# Side-chain swaps in a minibinder for Exodeoxyribonuclease 10

The target is Exodeoxyribonuclease 10 from Eubacteriales.

Target sequence: MNYVALDFETANHSRASICSVGIAVVENGNIVERESWLVRPPDLYFHPFFTRIHGITAEDVIDKPDFKELWHSTLKDYLIGKTVIAHNAAFDINVLRNTLNQYLIPHPRLTYQCSVVIAKKTWPGLGSYKLNNLAKRFGISFKHHDAAEDALACAKIVLEAGVTLGTRSFNELVNKLYINVKDFAI

Starting minibinder: QNVKEKIIKYEGLDYLLVRENGIFMMFSSDSEDGITDEKITDYKKAARIYGKFYDVPESILAKVFKSLN

Predicted complex (target, then binder):
């Protein structure tokens, strides 16, 4: 099991308004690293609806690197050539694409899949596939809406799917579920 | 920039409904998740897709999204 779990927090409804990034790195079925970064979005408009969710304000990020700086210095090395997992991945992948486009950064080669899709196929018929409810079901404690904690919970849920299915690799997992990884660079 | 928005309550949660440049979006207070990269420009389609995703009645969402046209 080798993949990187990714989570974004956004300042507002703009898909390029990333204000926090979290990752959890899974190597050989083990979480070997977790990190998070505050990010200065292109403008400093923090919509109260989003701040209520994640607690991040313009004051928290005004002295932080923007996404272009974070990408080139650090984040790209975690993601390029990797399998990336996100909870409701359509959202995080769309945010990543729009943010890269905003900063005129070429789309990297990586593959991705959704932990909600994986969970629905592994454990059909649950009442909820929200991150916090899945985490609670598997005894995973975390601070929801913290990017590092959300990425870590997402990583653990996919590890739990691997245990449930008796799979050793991410490729075996997706093959058993009759799903495919998706290409980011299109 | 042509942005219209409304916050609604349903079953103890707040939802932010947005129309920006003809594109409809919806967010939940217990999740910042949006739906897929599909650009939804029809308010009836937005109500159907987001209603299914968030388990909110399509009729409630259709009224609100229509008001953002």
């Amino acid at each position: 099991m080798n993949y990187v779990a990714l989570d974004f927090e956004t300042a507002n409804h703009s898909r390029a308004s990333i204000c926090s990034v979290g990752i959890a790195v899974v190597e050989n079925g083990n979480i070997v690293e977790r990190e998070s970064w505050l990010v200065r979005p292109p403008d400093l408009y923090f919509h109260p609806f989003f701040t209520r969710i994640h607690g991040i304000t313009a004051e928290d990020v005004i002295d932080k690197p923007d996404f272009k700086e974070l990408w080139h210095s650090t984040l790209k090395d975690y993601l390029i050539g990797k399998t990336v997992i996100a909870h409701n991945a359509a959202f995080d992948i769309n945010v990543l694409r729009n943010t890269l486009n905003q900063y005129l950064i070429p789309h990297p080669r990586l593959t991705y899949q959704c932990s909600v899709v994986i969970a629905k196929k592994t454990w059909p018929g649950l009442g909820s596939y929200k991150l916090n409810n899945l985490a609670k079901r598997f005894g995973i404690s975390f601070k929801h809406h913290d990017a590092a904690e959300d990425a870590l919970a997402c990583a653990k849920i996919v590890l739990e799917a691997g245990v449930t299915l008796g799979t050793r690799s991410f490729n075996e997992l997706v093959n058993k579920l009759y799903i495919n990884v998706k290409d980011f660079a299109i | 920039q042509n942005v219209k928005e409304k916050i609604i309550k349903y079953e103890g949660l707040d939802y932010l409904l947005v129309r920006e440049n003809g594109i409809f979006m919806m967010f939940s207070s217990d999740s910042e998740d949006g739906i897929t990269d599909e650009k939804i420009t029809d308010y009836k389609k937005a109500a159907r897709i987001y209603g299914k995703f968030y388990d909110v009645p399509e009729s409630i969402l259709a009224k609100v999204f229509k008001s953002l046209n």

All structures and binding outcomes here are computed predictions, not measurements.

## V18T

Is binding impaired by the binder swap V18T? Yes, it is predicted to suffer, so the starting design remains the parent sequence. On strand 2, valine rests against the target's H13, which the more polar threonine only grazes.

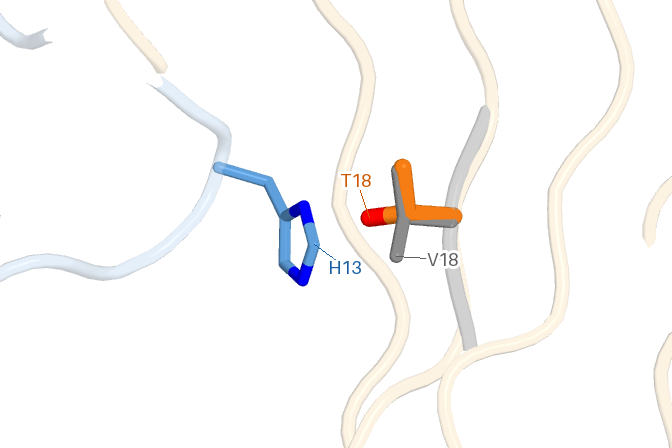
V18T beside target H13, with the old side chain gray, the new one orange and the target blue. Here and below, any dashes link polar atoms that lie close in one sampled model; the text goes by what most predictions agree on, which may be fewer bonds.

## E20D and D33N

Is E20D with D33N an upgrade for binding? Yes, a predicted upgrade, and both swaps are kept. The shorter D20 retains a hydrogen bond to target H13 and now nestles against it. Loop position 33 leaves target N88 for F91. Either swap could be responsible.

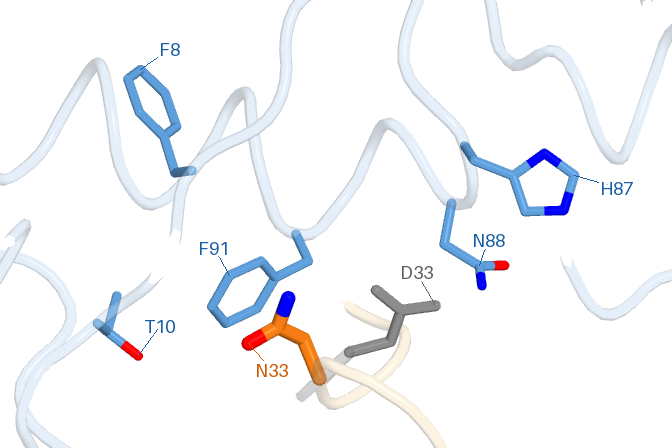
D33N near target H87, N88 and F91.

## D14A

Is the D14A variant predicted to be the better binder? No, it is comparable, and D14 stays. Alanine gives up a salt bridge from strand 2 to target R52, suggesting that this bridge contributes little.

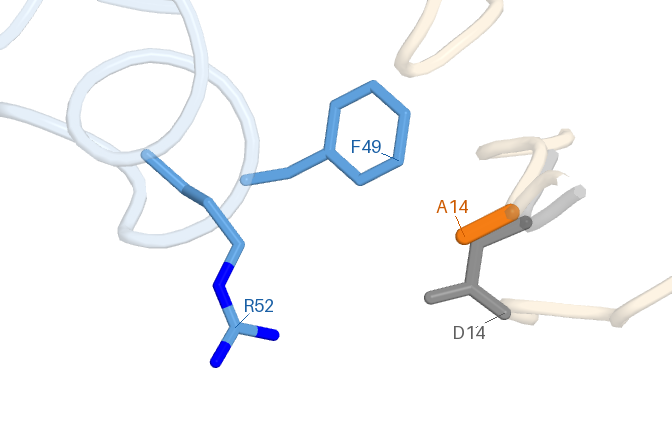
D14A with target F49 and R52.

## E32D and D37T

Which binds more tightly, the variant with E32D and D37T or the parent sequence? Neither; they are modelled as equivalent, so neither loop swap is kept. D32 escapes the like charges of target D7 and E9 and meets K130. T37 still touches target N94 but loses the salt bridge to R97. The effects may cancel, or both may be small.

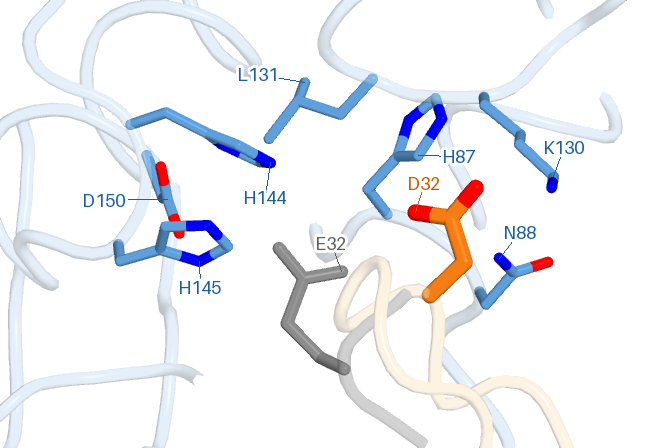
E32D among target N88, K130 and H144.

## Y15I and D20H

Does binding get worse or better with Y15I and D20H? Worse, by prediction, and both are dropped. Position 15 still skims target F49, and H20 keeps the hydrogen bond to target H13, so these strand contacts explain little. Elsewhere, binder S29 loses touch with target F49.

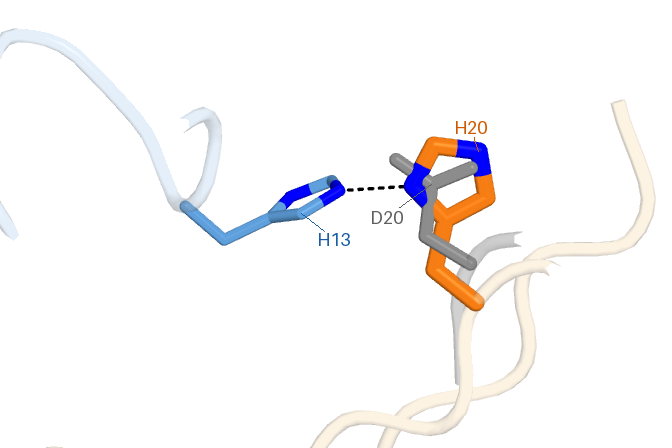
D20H beside target H13.

## I35D

Is binding impaired by I35D? Not at all; predicted binding is enhanced, and D35 joins the parent sequence. Isoleucine in this loop hardly reaches target A90. Aspartate forms a salt bridge with target R15, hydrogen-bonds to N94 and fits against A90 and F91. A small acid probably suits this spot because it has both a positive charge and an amide to pair with.

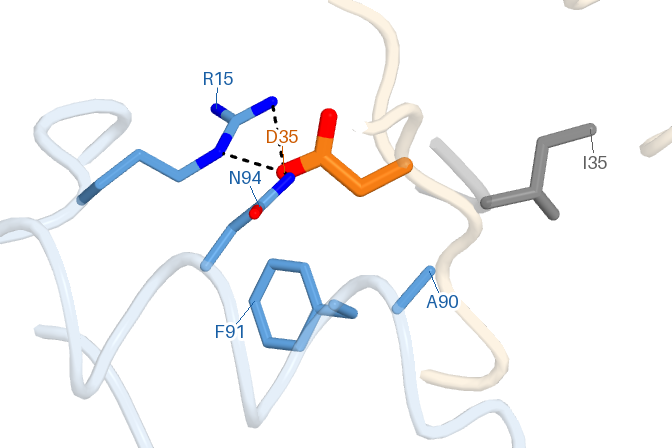
I35D with target R15, A90, F91 and N94.

## S29R and D35A

Is S29R with D35A an upgrade? No, it is a predicted downgrade and is set aside. R29 extends beyond target F49 to R52 and I53, while A35 retains only target F91. Losing the aspartate's polar bonds is a plausible cause, but R29 may share the blame, and binder D30 also loses its salt bridge to target K130.

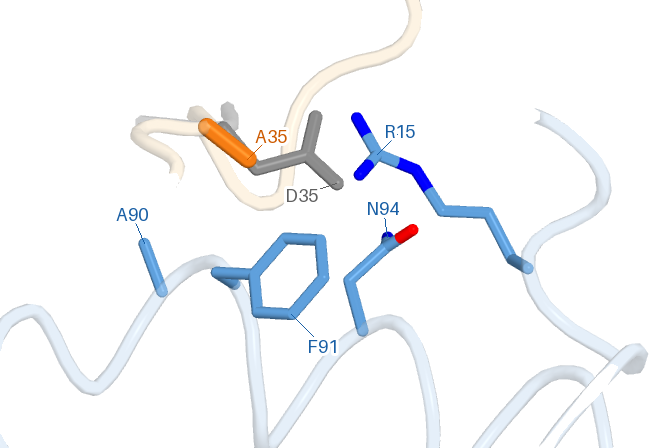
D35A with target R15, A90, F91 and N94.

## S29L and S31Y

Is the variant with S29L and S31Y predicted to bind better? No, far worse, so both serines stay. L29 adds contact with target R52 and I53, and Y31 leans on target K130 where serine made only glancing contacts. Binder F27, however, loses target F91. The extra bulk may distort the loop.

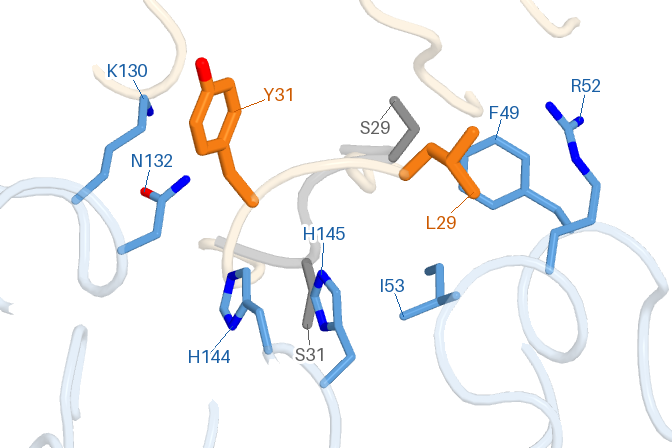
S29L and S31Y near target F49, R52, I53 and K130.

## L16F

Which binds more tightly, the L16F variant or the parent sequence? Neither, in the predictions, so leucine remains. Both side chains lie against target H47, F49 and F50, suggesting that leucine already supplies enough hydrophobic surface for this aromatic patch.

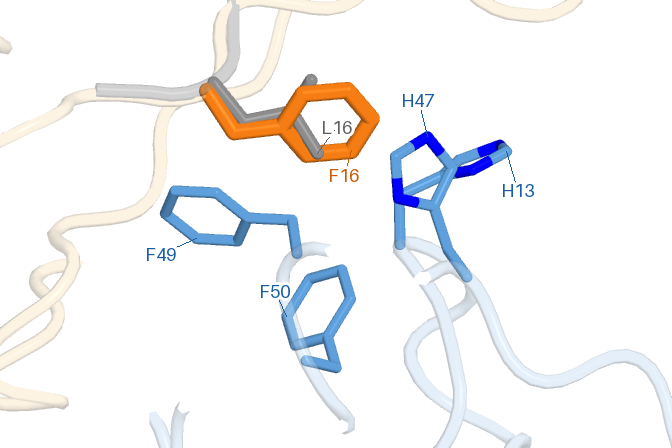
L16F with target H47, F49 and F50.

## V18S and F27L

Does binding get worse or better with V18S and F27L? Much worse, as computed, and neither is kept. S18 still touches target H13, but on strand 3, L27 loses target H13 and F91 while retaining F49 and F50. Binder D20 also parts from target H13, and binder L16 from target F50. The F27 ring may organize this cluster, though its effect is not isolated.

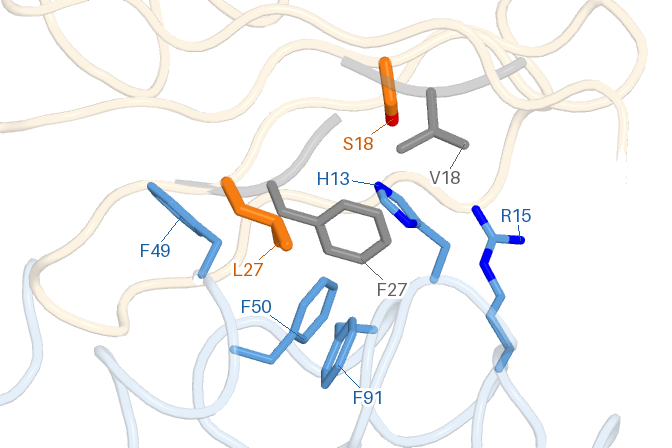
V18S and F27L among target H13, F49, F50 and F91.

## S31G and K39D

Is binding impaired by S31G with K39D? No, it is predicted to improve, and both loop swaps carry forward. K39 has no lasting target contact, whereas D39 forms a salt bridge with target R15. G31, like serine, only brushes the target. The charge reversal is the more visible explanation, although glycine's flexibility could help.

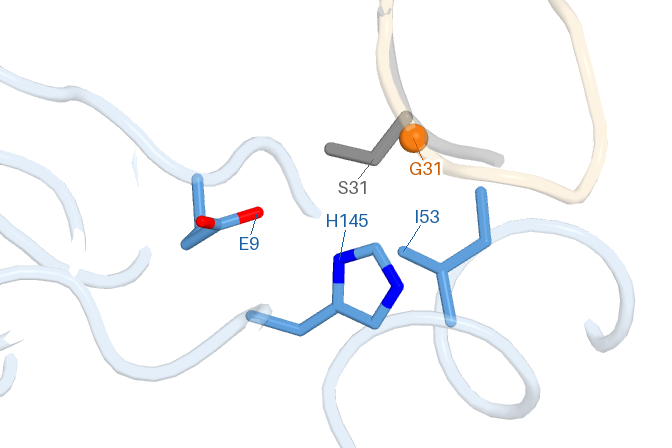
S31G near target E9, I53 and H145.

## D30L and D35Y

Is D30L with D35Y an upgrade? No, it is a steep predicted downgrade, and both aspartates stay. L30 keeps a backbone hydrogen bond to target H145 but forfeits the salt bridge to K130. Y35 touches target A90 but loses R15, F91 and N94. Bulky neutral side chains seem poor replacements for acids facing these basic residues.

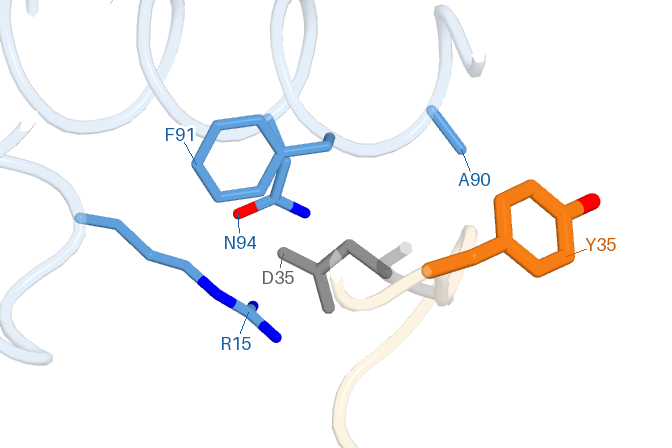
D35Y with target R15, A90, F91 and N94.

## T36P

Is the T36P variant predicted to be the better binder? No, it is comparable, so threonine remains. Either loop residue hydrogen-bonds to target N94 through its backbone, which may explain the tolerance.

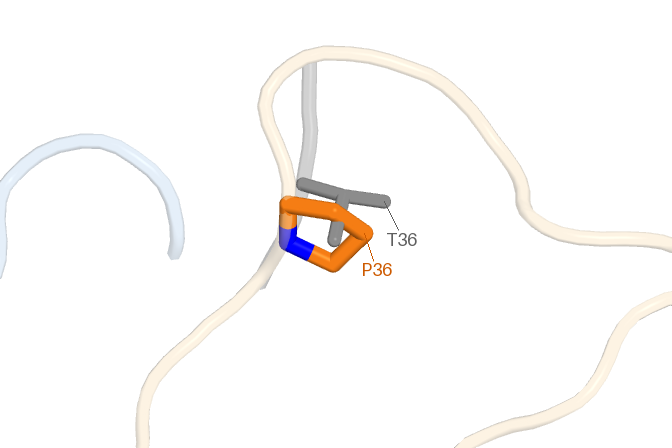
T36P, with no target residue close enough to draw.

## D14K

Which binds more tightly, the D14K variant or the parent sequence? They look equivalent in the predictions, and D14 stays. Aspartate now only grazes target F49 and R52, while lysine puts a positive charge near that arginine. As with alanine, charge here appears to matter little.

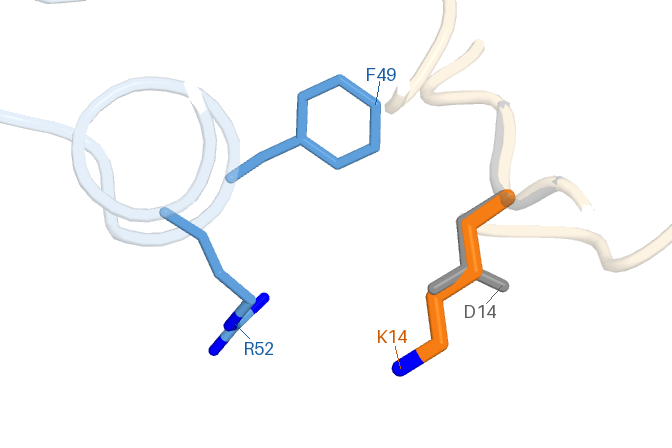
D14K with target F49 and R52.

## V18I and E32D

Does binding get worse or better with V18I and E32D? Most likely neither, by prediction, so the parent sequence stands. Isoleucine preserves valine's contact with target H13. D32 still touches target K130 and hydrogen-bonds to the L131 backbone, but exchanges its bond to target H144 for one to N88. Together, these conservative swaps seem to preserve the chemistry that matters.

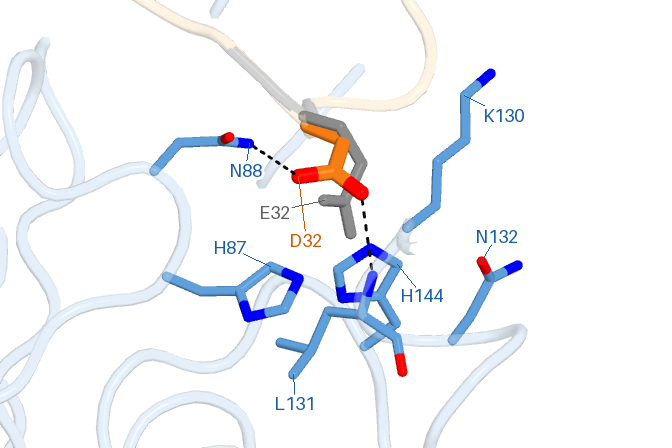
E32D among target N88, K130, L131 and H144.

## What does this target want from a binder?

The best variant carries E20D, S31G, D33N, I35D and K39D. It is predicted to bind far better than the start, with a confidently modelled interface.

Final sequence: QNVKEKIIKYEGLDYLLVRDNGIFMMFSSDGENGDTDEDITDYKKAARIYGKFYDVPESILAKVFKSLN

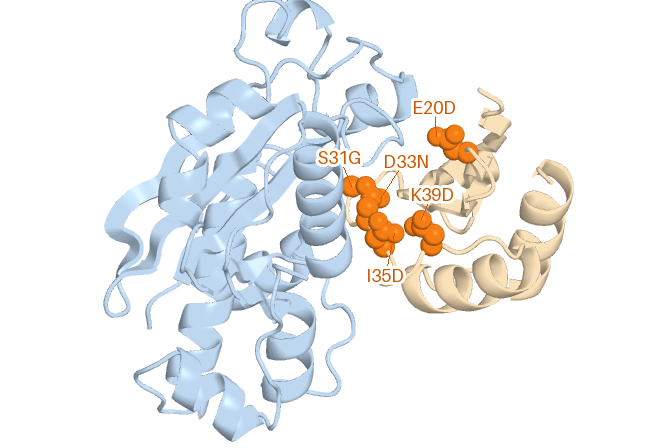
The final complex, with the target pale blue, the binder pale orange and side chains that differ from the start as orange spheres.

The predictions favor a hydrophobic strand surface over the target's H13, F49 and F50. On the binder, that means leucine or phenylalanine at 16, valine or isoleucine at 18 and probably an aromatic ring at 27, with D20 hydrogen-bonding alongside.

They also favor acidic loops. The clearest case is binder D35, which pairs with target R15 and N94. Binder D39 facing target R15, and binder D30 facing target K130, fit the pattern, though their evidence comes from paired swaps. Binder positions 14 and 36 tolerate the swaps tried, and 32 appears to accept either acid.

The predictions disfavor a polar residue at binder position 18 and, judging from paired swaps, losing the ring at 27, adding bulk at 29 and 31, or removing the acids at 30 and 35.